# Mutating a nanobody against a DUF1971 domain

An arginine on one of the target's loops drew a crowd: the starting nanobody met it with hydrogen bonds, packing and a salt bridge. The target was a DUF1971 domain-containing protein from Qipengyuania mesophila, possibly a single domain of the full protein. All structures and effects here came from comparing computer predictions, and none was measured.

Target sequence: MNAARLETYRTIGPFDERTLPQGLLKEHRLKAGCWGRLDMIAGEVLLVWDDGNGAPVRLGEGDIAVIPPARPHHLEPQCAFSLSIAFQHQF

Starting nanobody: QVQLQESGGGLVQAGGSLRLSCAASGNISGIIAMGWYRQAPGKEREFVAGIEGGDTNYADSVKGRFTISRDNAKNTVYLQMNSLKPEDTAVYYCAAFDLEEMELYWGQGTQVTVSS

Co-folded model of the target and the binder:
Amino acid sequence: MNAARLETYRTIGPFDERTLPQGLLKEHRLKAGCWGRLDMIAGEVLLVWDDGNGAPVRLGEGDIAVIPPARPHHLEPQCAFSLSIAFQHQF
Amino acid sequence: QVQLQESGGGLVQAGGSLRLSCAASGNISGIIAMGWYRQAPGKEREFVAGIEGGDTNYADSVKGRFTISRDNAKNTVYLQMNSLKPEDTAVYYCAAFDLEEMELYWGQGTQVTVSS
């Protein structure tokens, strides 16, 4: 797969520790063809890969993470936080 | 597509109670969480209460007074509002999160007015 051009089609949030859906704290995955972009506004979370590949990704204020389609993962809050999530398609 | 229909709003005296309902319909198989937000005139929409898999969470301003519950057979969530105060006056919005679609759905809102 060569480099893809991604276009955001939806953004949700911002979420904090009270409003973030708890399903995101458990193993889940994005649909085929759907990429996630996690934008950290405040605090700290870990992005944990549940497929046994790769170390957890520590995300603090201002950090961005990209979540590829179909890759099982979950979030682990480390403290009070705020984050937004964008969903992207390849076009 | 998910549709959320709120009901149960109205006018009530301070100290009184109301019960809000939100019925979800459509393709609801991916809905994992539901909740309530409210928006007072001139203010931003704020979180009130949420329920996900039996776990509940509340804004500090409503703890001990409001109770969220869910009837899975009816695909309906409720907000029992007790000891209402004038500052609870707002439009109350139901929200639902679909993990499969990664989508947050909103109802059209129901007005709650608490008179002194």
């Amino acid at each position: 797969m060569n480099a893809a051009r991604l276009e955001t089609y939806r953004t949700i949030g911002p979420f904090d520790e009270r409003t973030l859906p708890q399903g995101l704290l458990k193993e889940h995955r994005l649909k085929a063809g759907c990429w996630g972009r996690l934008d950290m506004i405040a605090g700290e979370v870990l992005l944990v890969w549940d497929d046994g590949n790769g170390a957890p990704v520590r995300l603090g204020e201002g950090d961005i993470a990209v979540i590829p389609p179909a890759r099982p993962h979950h979030l682990e809050p480390q403290c009070a936080f705020s984050l937004s999530i964008a969903f992207q398609h390849q076009f | 597509q998910v549709q959320l229909q709120e009901s149960g709003g109205g006018l009530v005296q301070a100290g009184g109670s109301l019960r809000l309902s939100c019925a979800a319909s459509g393709n609801i198989s991916g809905i994992i969480a539901m909740g309530w937000y409210r928006q007072a005139p001139g203010k931003e929409r704020e979180f009130v209460a949420g329920i996900e898999g039996g776990d509940t969470n509340y804004a500090d301003s409503v703890k001990g007074r409001f109770t969220i519950s869910r009837d899975n057979a009816k695909n309906t969530v409720y907000l029992q509002m007790n000891s209402l105060k004038p500052e609870d006056t707002a439009v109350y919005y139901c929200a639902a999160f679909d993990l499969e679609e990664m989508e947050l759905y909103w109802g059209q809102g129901t007005q709650v007015t608490v008179s002194s």

Positions are numbered sequentially along each chain, without an antibody numbering scheme. The arginine was the target's R18, contacted by the binder's N57, Y58 and D60. CDR2 also reached the target's P21, Q22 and G23, while CDR3 spanned R10, I12, K31 and a largely hydrophobic patch. A script chose the mutations, and each variant was compared with the incumbent, the best design up to that point.

1. E101K, in CDR3, was computed to be strongly unfavorable. The glutamate had formed a salt bridge with the target's K31, and its backbone had hydrogen-bonded to the target's R10. The variant had no reliable predicted pose, plausibly because lysine put positive charge where a negative partner had been.

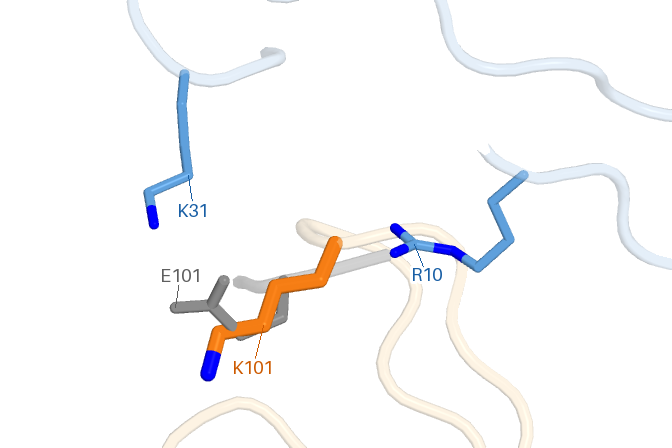
E101K laid onto the incumbent's pose near the target's R10 and K31, with the old side chain gray, the new one orange and target residues blue. Dashes in these pictures mark polar contacts in a single prediction; some don't hold up in repeat predictions, and the text doesn't count them.

2. The neighboring mutation E100D was computed to be highly unfavorable. E100 had only grazed the target's K31, yet shortening it while keeping its charge left the model unable to place the nanobody with confidence. The contacts did not explain this.

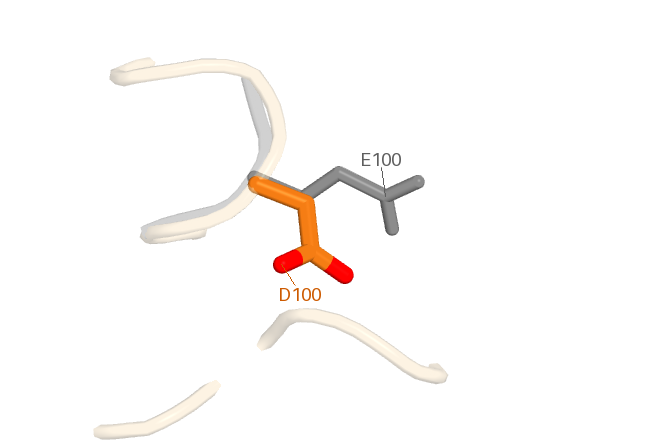
E100D, with no target residue close enough to be drawn.

3. For F97V, also in CDR3, the computed effect was very unfavorable. The phenylalanine had rested against the target's P21, and with valine no dependable pose emerged. Aromatic rings pack well on proline, and a small branched side chain probably could not cover the same surface.

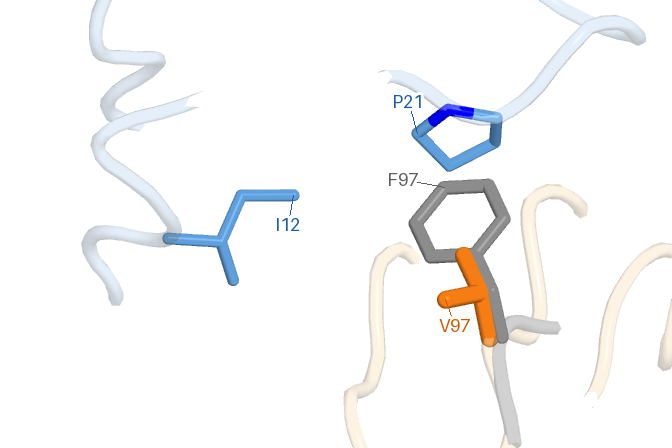
F97V overlaid on the incumbent's pose, with the target's I12 and P21.

4. In CDR2, D55L was computed to be sharply unfavorable. The aspartate had made only glancing contact with the target's Q22, but the hydrophobic replacement left the binding mode uncertain. So faint a contact offered little explanation.

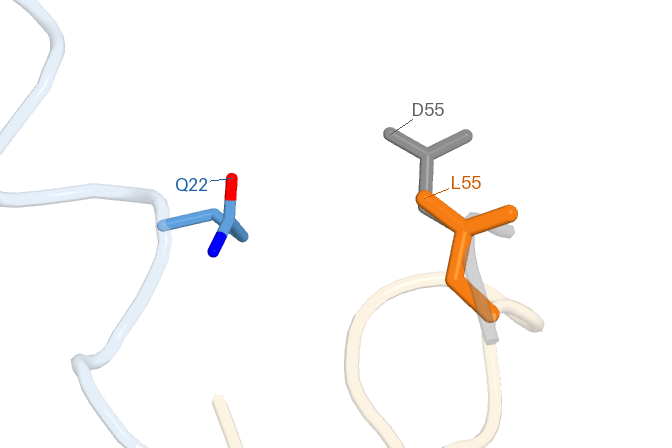
D55L beside the target's Q22.

5. E101D came out as strongly unfavorable in the computation. Aspartate kept the charge that had paired with the target's K31, but no convincing complex was predicted. Since lysine had also failed here, the position seemed to need both a negative charge and the reach of glutamate.

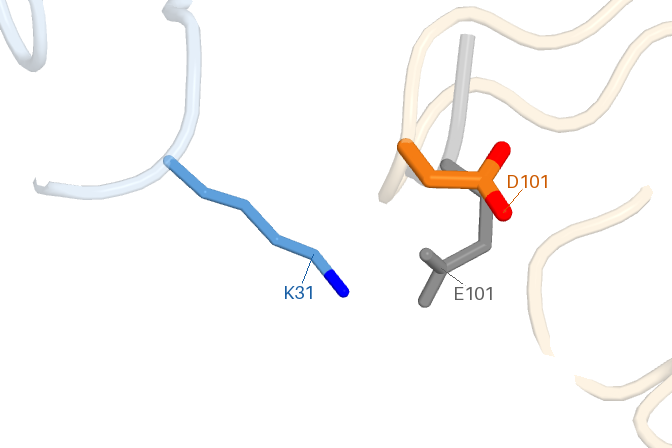
E101D with the target's K31.

6. F97L was computed to be heavily unfavorable. Leucine offered more hydrophobic bulk than valine, yet this variant also lacked a trustworthy pose. Together, the two suggested that packing on the target's P21 depended on the size or flat face of the ring.

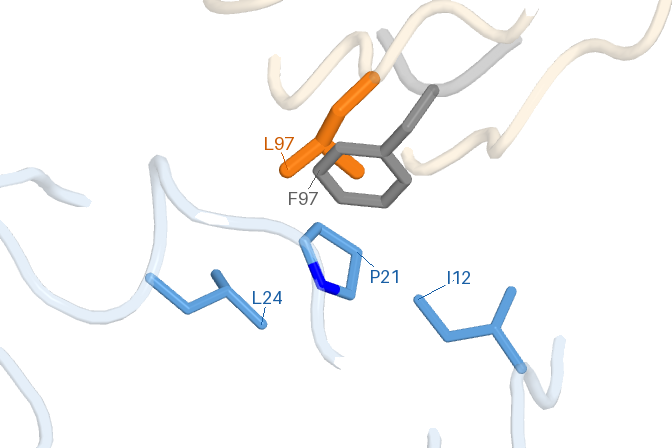
F97L among the target's I12, P21 and L24.

7. The CDR2 mutation E52F was computed to be very unfavorable. E52 had packed against the target's P21 and Q22 and hydrogen-bonded to the backbone of Q22 and G23, in a helical stretch. Phenylalanine has no polar atoms in its side chain to make those bonds, which may be why the pose became unreliable.

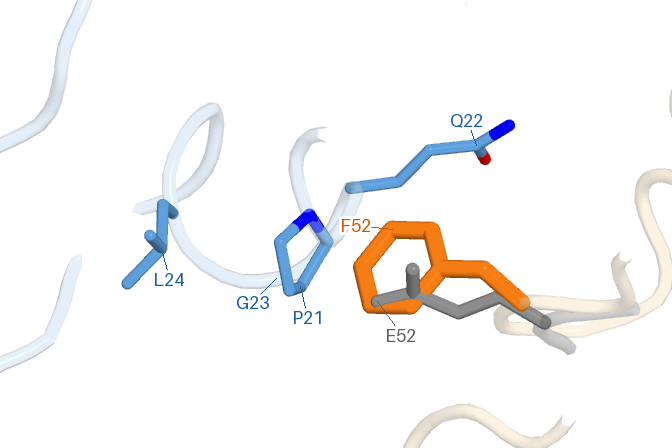
E52F placed on the incumbent's pose, facing the target's P21, Q22, G23 and L24.

8. At the same position, E52K was computed to be unfavorable by a wide margin. Lysine is long and polar, but it donates hydrogen bonds where glutamate accepts them, and the model found no firm placement. Both substitutions fitted the idea that the target's backbone NH groups needed an acceptor here.

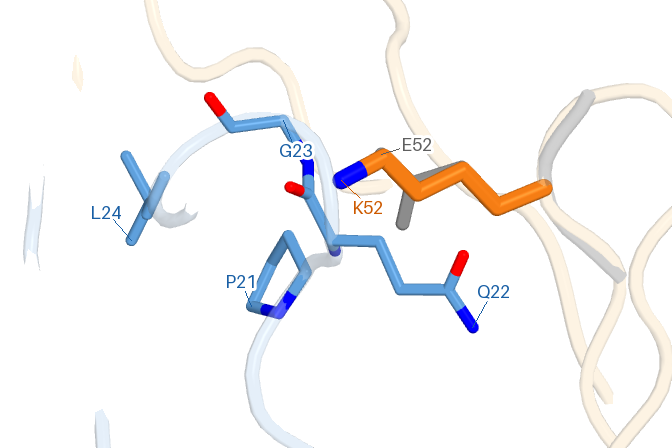
E52K superimposed on the incumbent's pose, with the target's P21, Q22, G23 and L24.

9. A strongly unfavorable effect was computed for N57S in CDR2. The asparagine had lain against the target's R18 and hydrogen-bonded to its backbone. With serine the docking was uncertain, perhaps because the shorter side chain could not reach far enough.

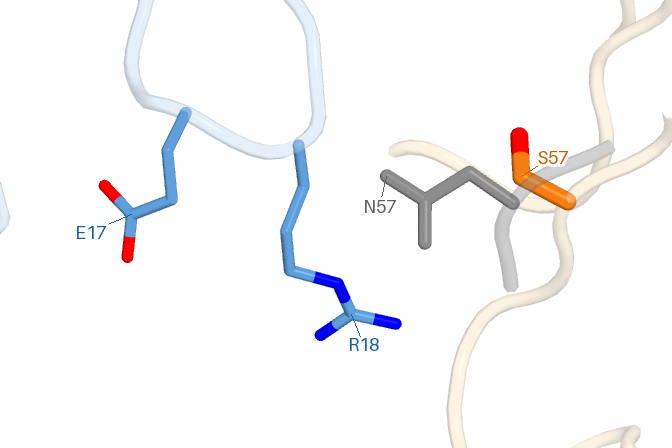
N57S near the target's E17 and R18.

10. M102I, in CDR3, was computed to be highly unfavorable. The methionine had nestled among the target's L24, H28, L30 and F87 while its backbone hydrogen-bonded to R10. Isoleucine, although hydrophobic, yielded no credible pose. It is shorter and branches next to the backbone, so it probably fitted that pocket poorly.

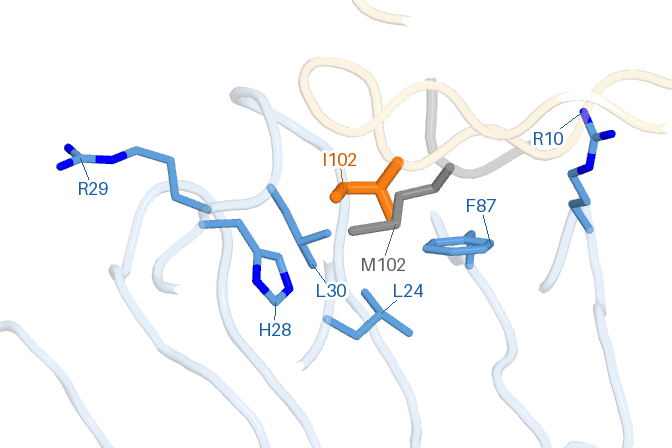
M102I with the target's R10, L24, H28, R29, L30 and F87.

11. With M102R, the computed outcome was very unfavorable. Arginine had the length that isoleucine lacked, but it would have brought a charge into mostly nonpolar surroundings, and the complex could not be modelled with confidence. The pocket appeared to call for a side chain that was both long and hydrophobic.

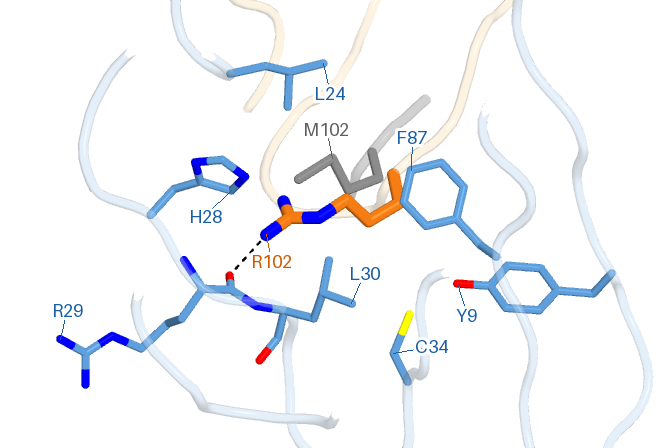
M102R with the target's Y9, L24, H28, R29, L30, C34 and F87.

12. L104F, in CDR3, was computed to be favorable. Leucine had packed only on the target's I12, whereas phenylalanine kept that contact and extended to F15 and P21. The larger ring probably covered hydrophobic surface that leucine had left unused. This variant became the incumbent.

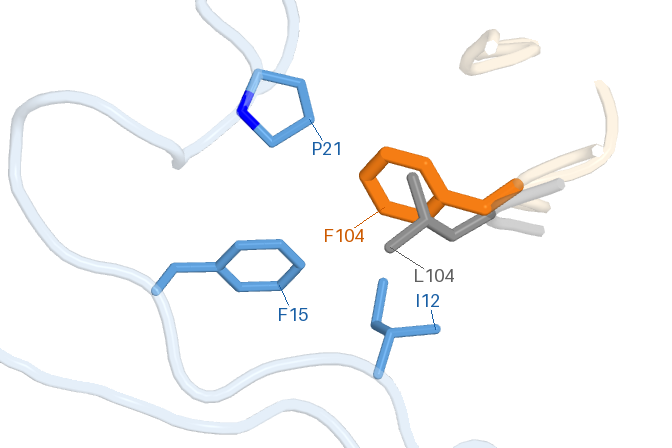
L104F with the target's I12, F15 and P21.

13. On the L104F background, D55S was computed to be strongly unfavorable. The aspartate still only brushed the target's Q22, but a small polar replacement gave no dependable pose, just as leucine had not. Its charge or a role in shaping CDR2 may have mattered, though the contacts could not say.

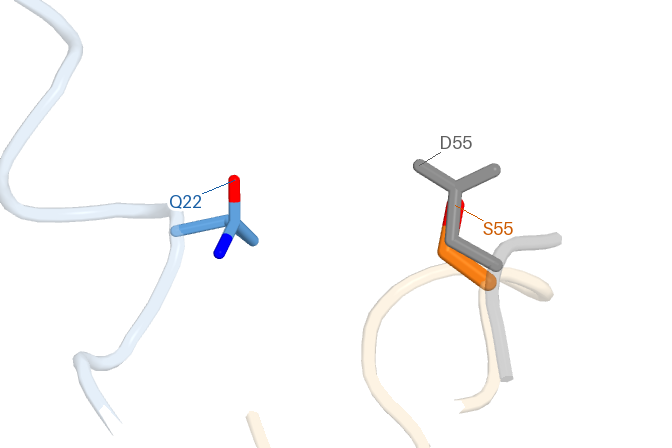
D55S beside the target's Q22.

14. The computed effect of E103Q, in CDR3, was favorable. Glutamate had packed on the target's R10 and formed a salt bridge with it. Glutamine kept the packing and made a hydrogen bond instead. A neutral amide costs less to pull out of water, and it may also have eased repulsion from the binder's nearby E100 and E101. The mutation joined L104F in the incumbent.

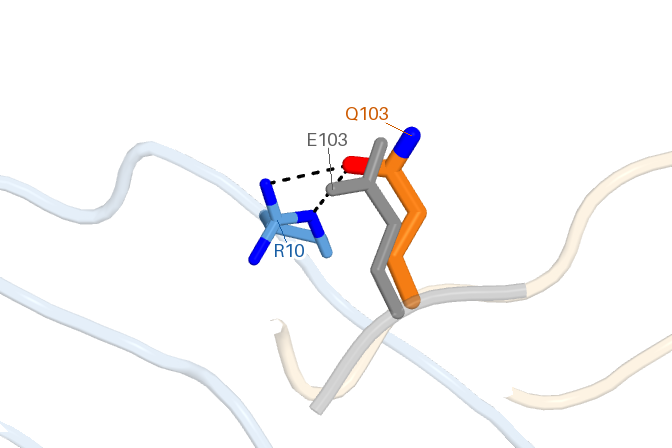
E103Q with the target's R10.

15. In CDR1, A33R was computed to be strongly favorable. Alanine had made no consistent contact, but arginine hydrogen-bonded to the backbone of the target's R18 and packed along T19 and P21. Its length and hydrogen-bond donors probably let it bridge a gap to this loop. The binder's F97 lost a contact it had by then with the target's I12, evidently a tolerable cost. A33R was carried forward with E103Q and L104F.

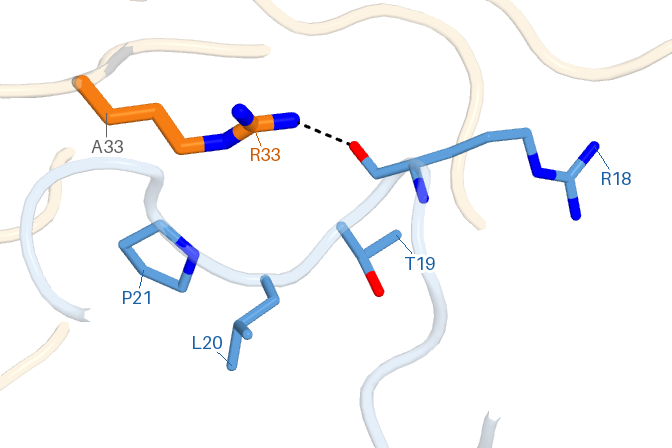
A33R with the target's R18, T19, L20 and P21.

16. M102I, now on the triple mutant, was computed to be strongly unfavorable. This time there was a pose to inspect. Isoleucine kept the backbone hydrogen bond to the target's R10 and the packing on F87, but lost L24, H28 and L30. The binder's Q103 also lost its hydrogen bond to R10. This supported the inference that methionine's reach was needed to fill the pocket, and the incumbent stayed.

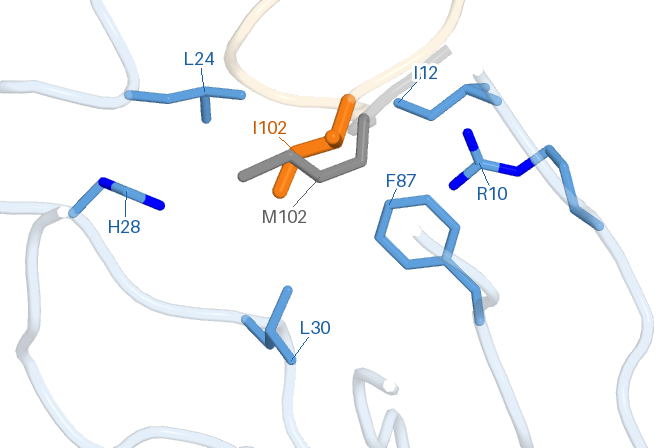
M102I with the target's R10, I12, L24, H28, L30 and F87.

The best design overall combined A33R, E103Q and L104F. It had a confidently predicted interface and was computed to be far more favorable than the start.

Final nanobody: QVQLQESGGGLVQAGGSLRLSCAASGNISGIIRMGWYRQAPGKEREFVAGIEGGDTNYADSVKGRFTISRDNAKNTVYLQMNSLKPEDTAVYYCAAFDLEEMQFYWGQGTQVTVSS

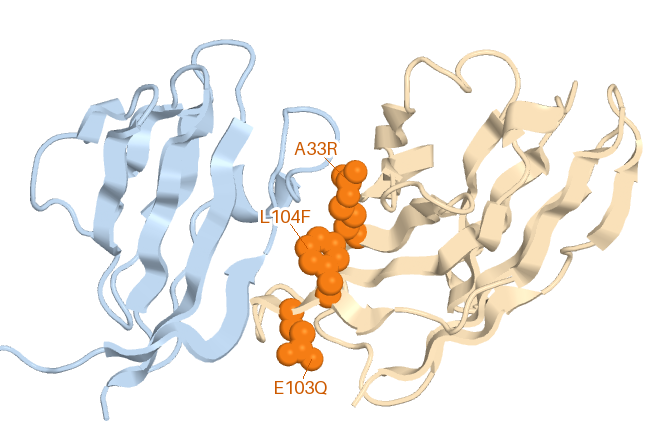
The final complex, with the target pale blue, the binder pale orange and the side chains that differ from the start as orange spheres.

Against this target, the predictions favored hydrophobic side chains of particular shapes in CDR3. These were a long, flexible M102 for the pocket formed by the target's L24, H28, L30 and F87, an aromatic F97 on its P21, and an aromatic F104 over its I12 and F15.

On the polar side, they favored the binder's R33 reaching the target's R18 backbone, with N57 packed against R18, and E52 accepting hydrogen bonds from the backbone of Q22 and G23. The target's K31 was best served by a full-length glutamate at binder position 101, while its R10 did better with a neutral glutamine at 103. The framework's F47 and D60 also contacted R18 but were never varied.

The predictions argued against shortening the binder's side chains at 57, 97, 101 or 102, reversing the charge at 52 or 101, and putting a ring at 52 or a charge at 102. They also favored leaving D55 and E100 alone, even though both made little contact with the target.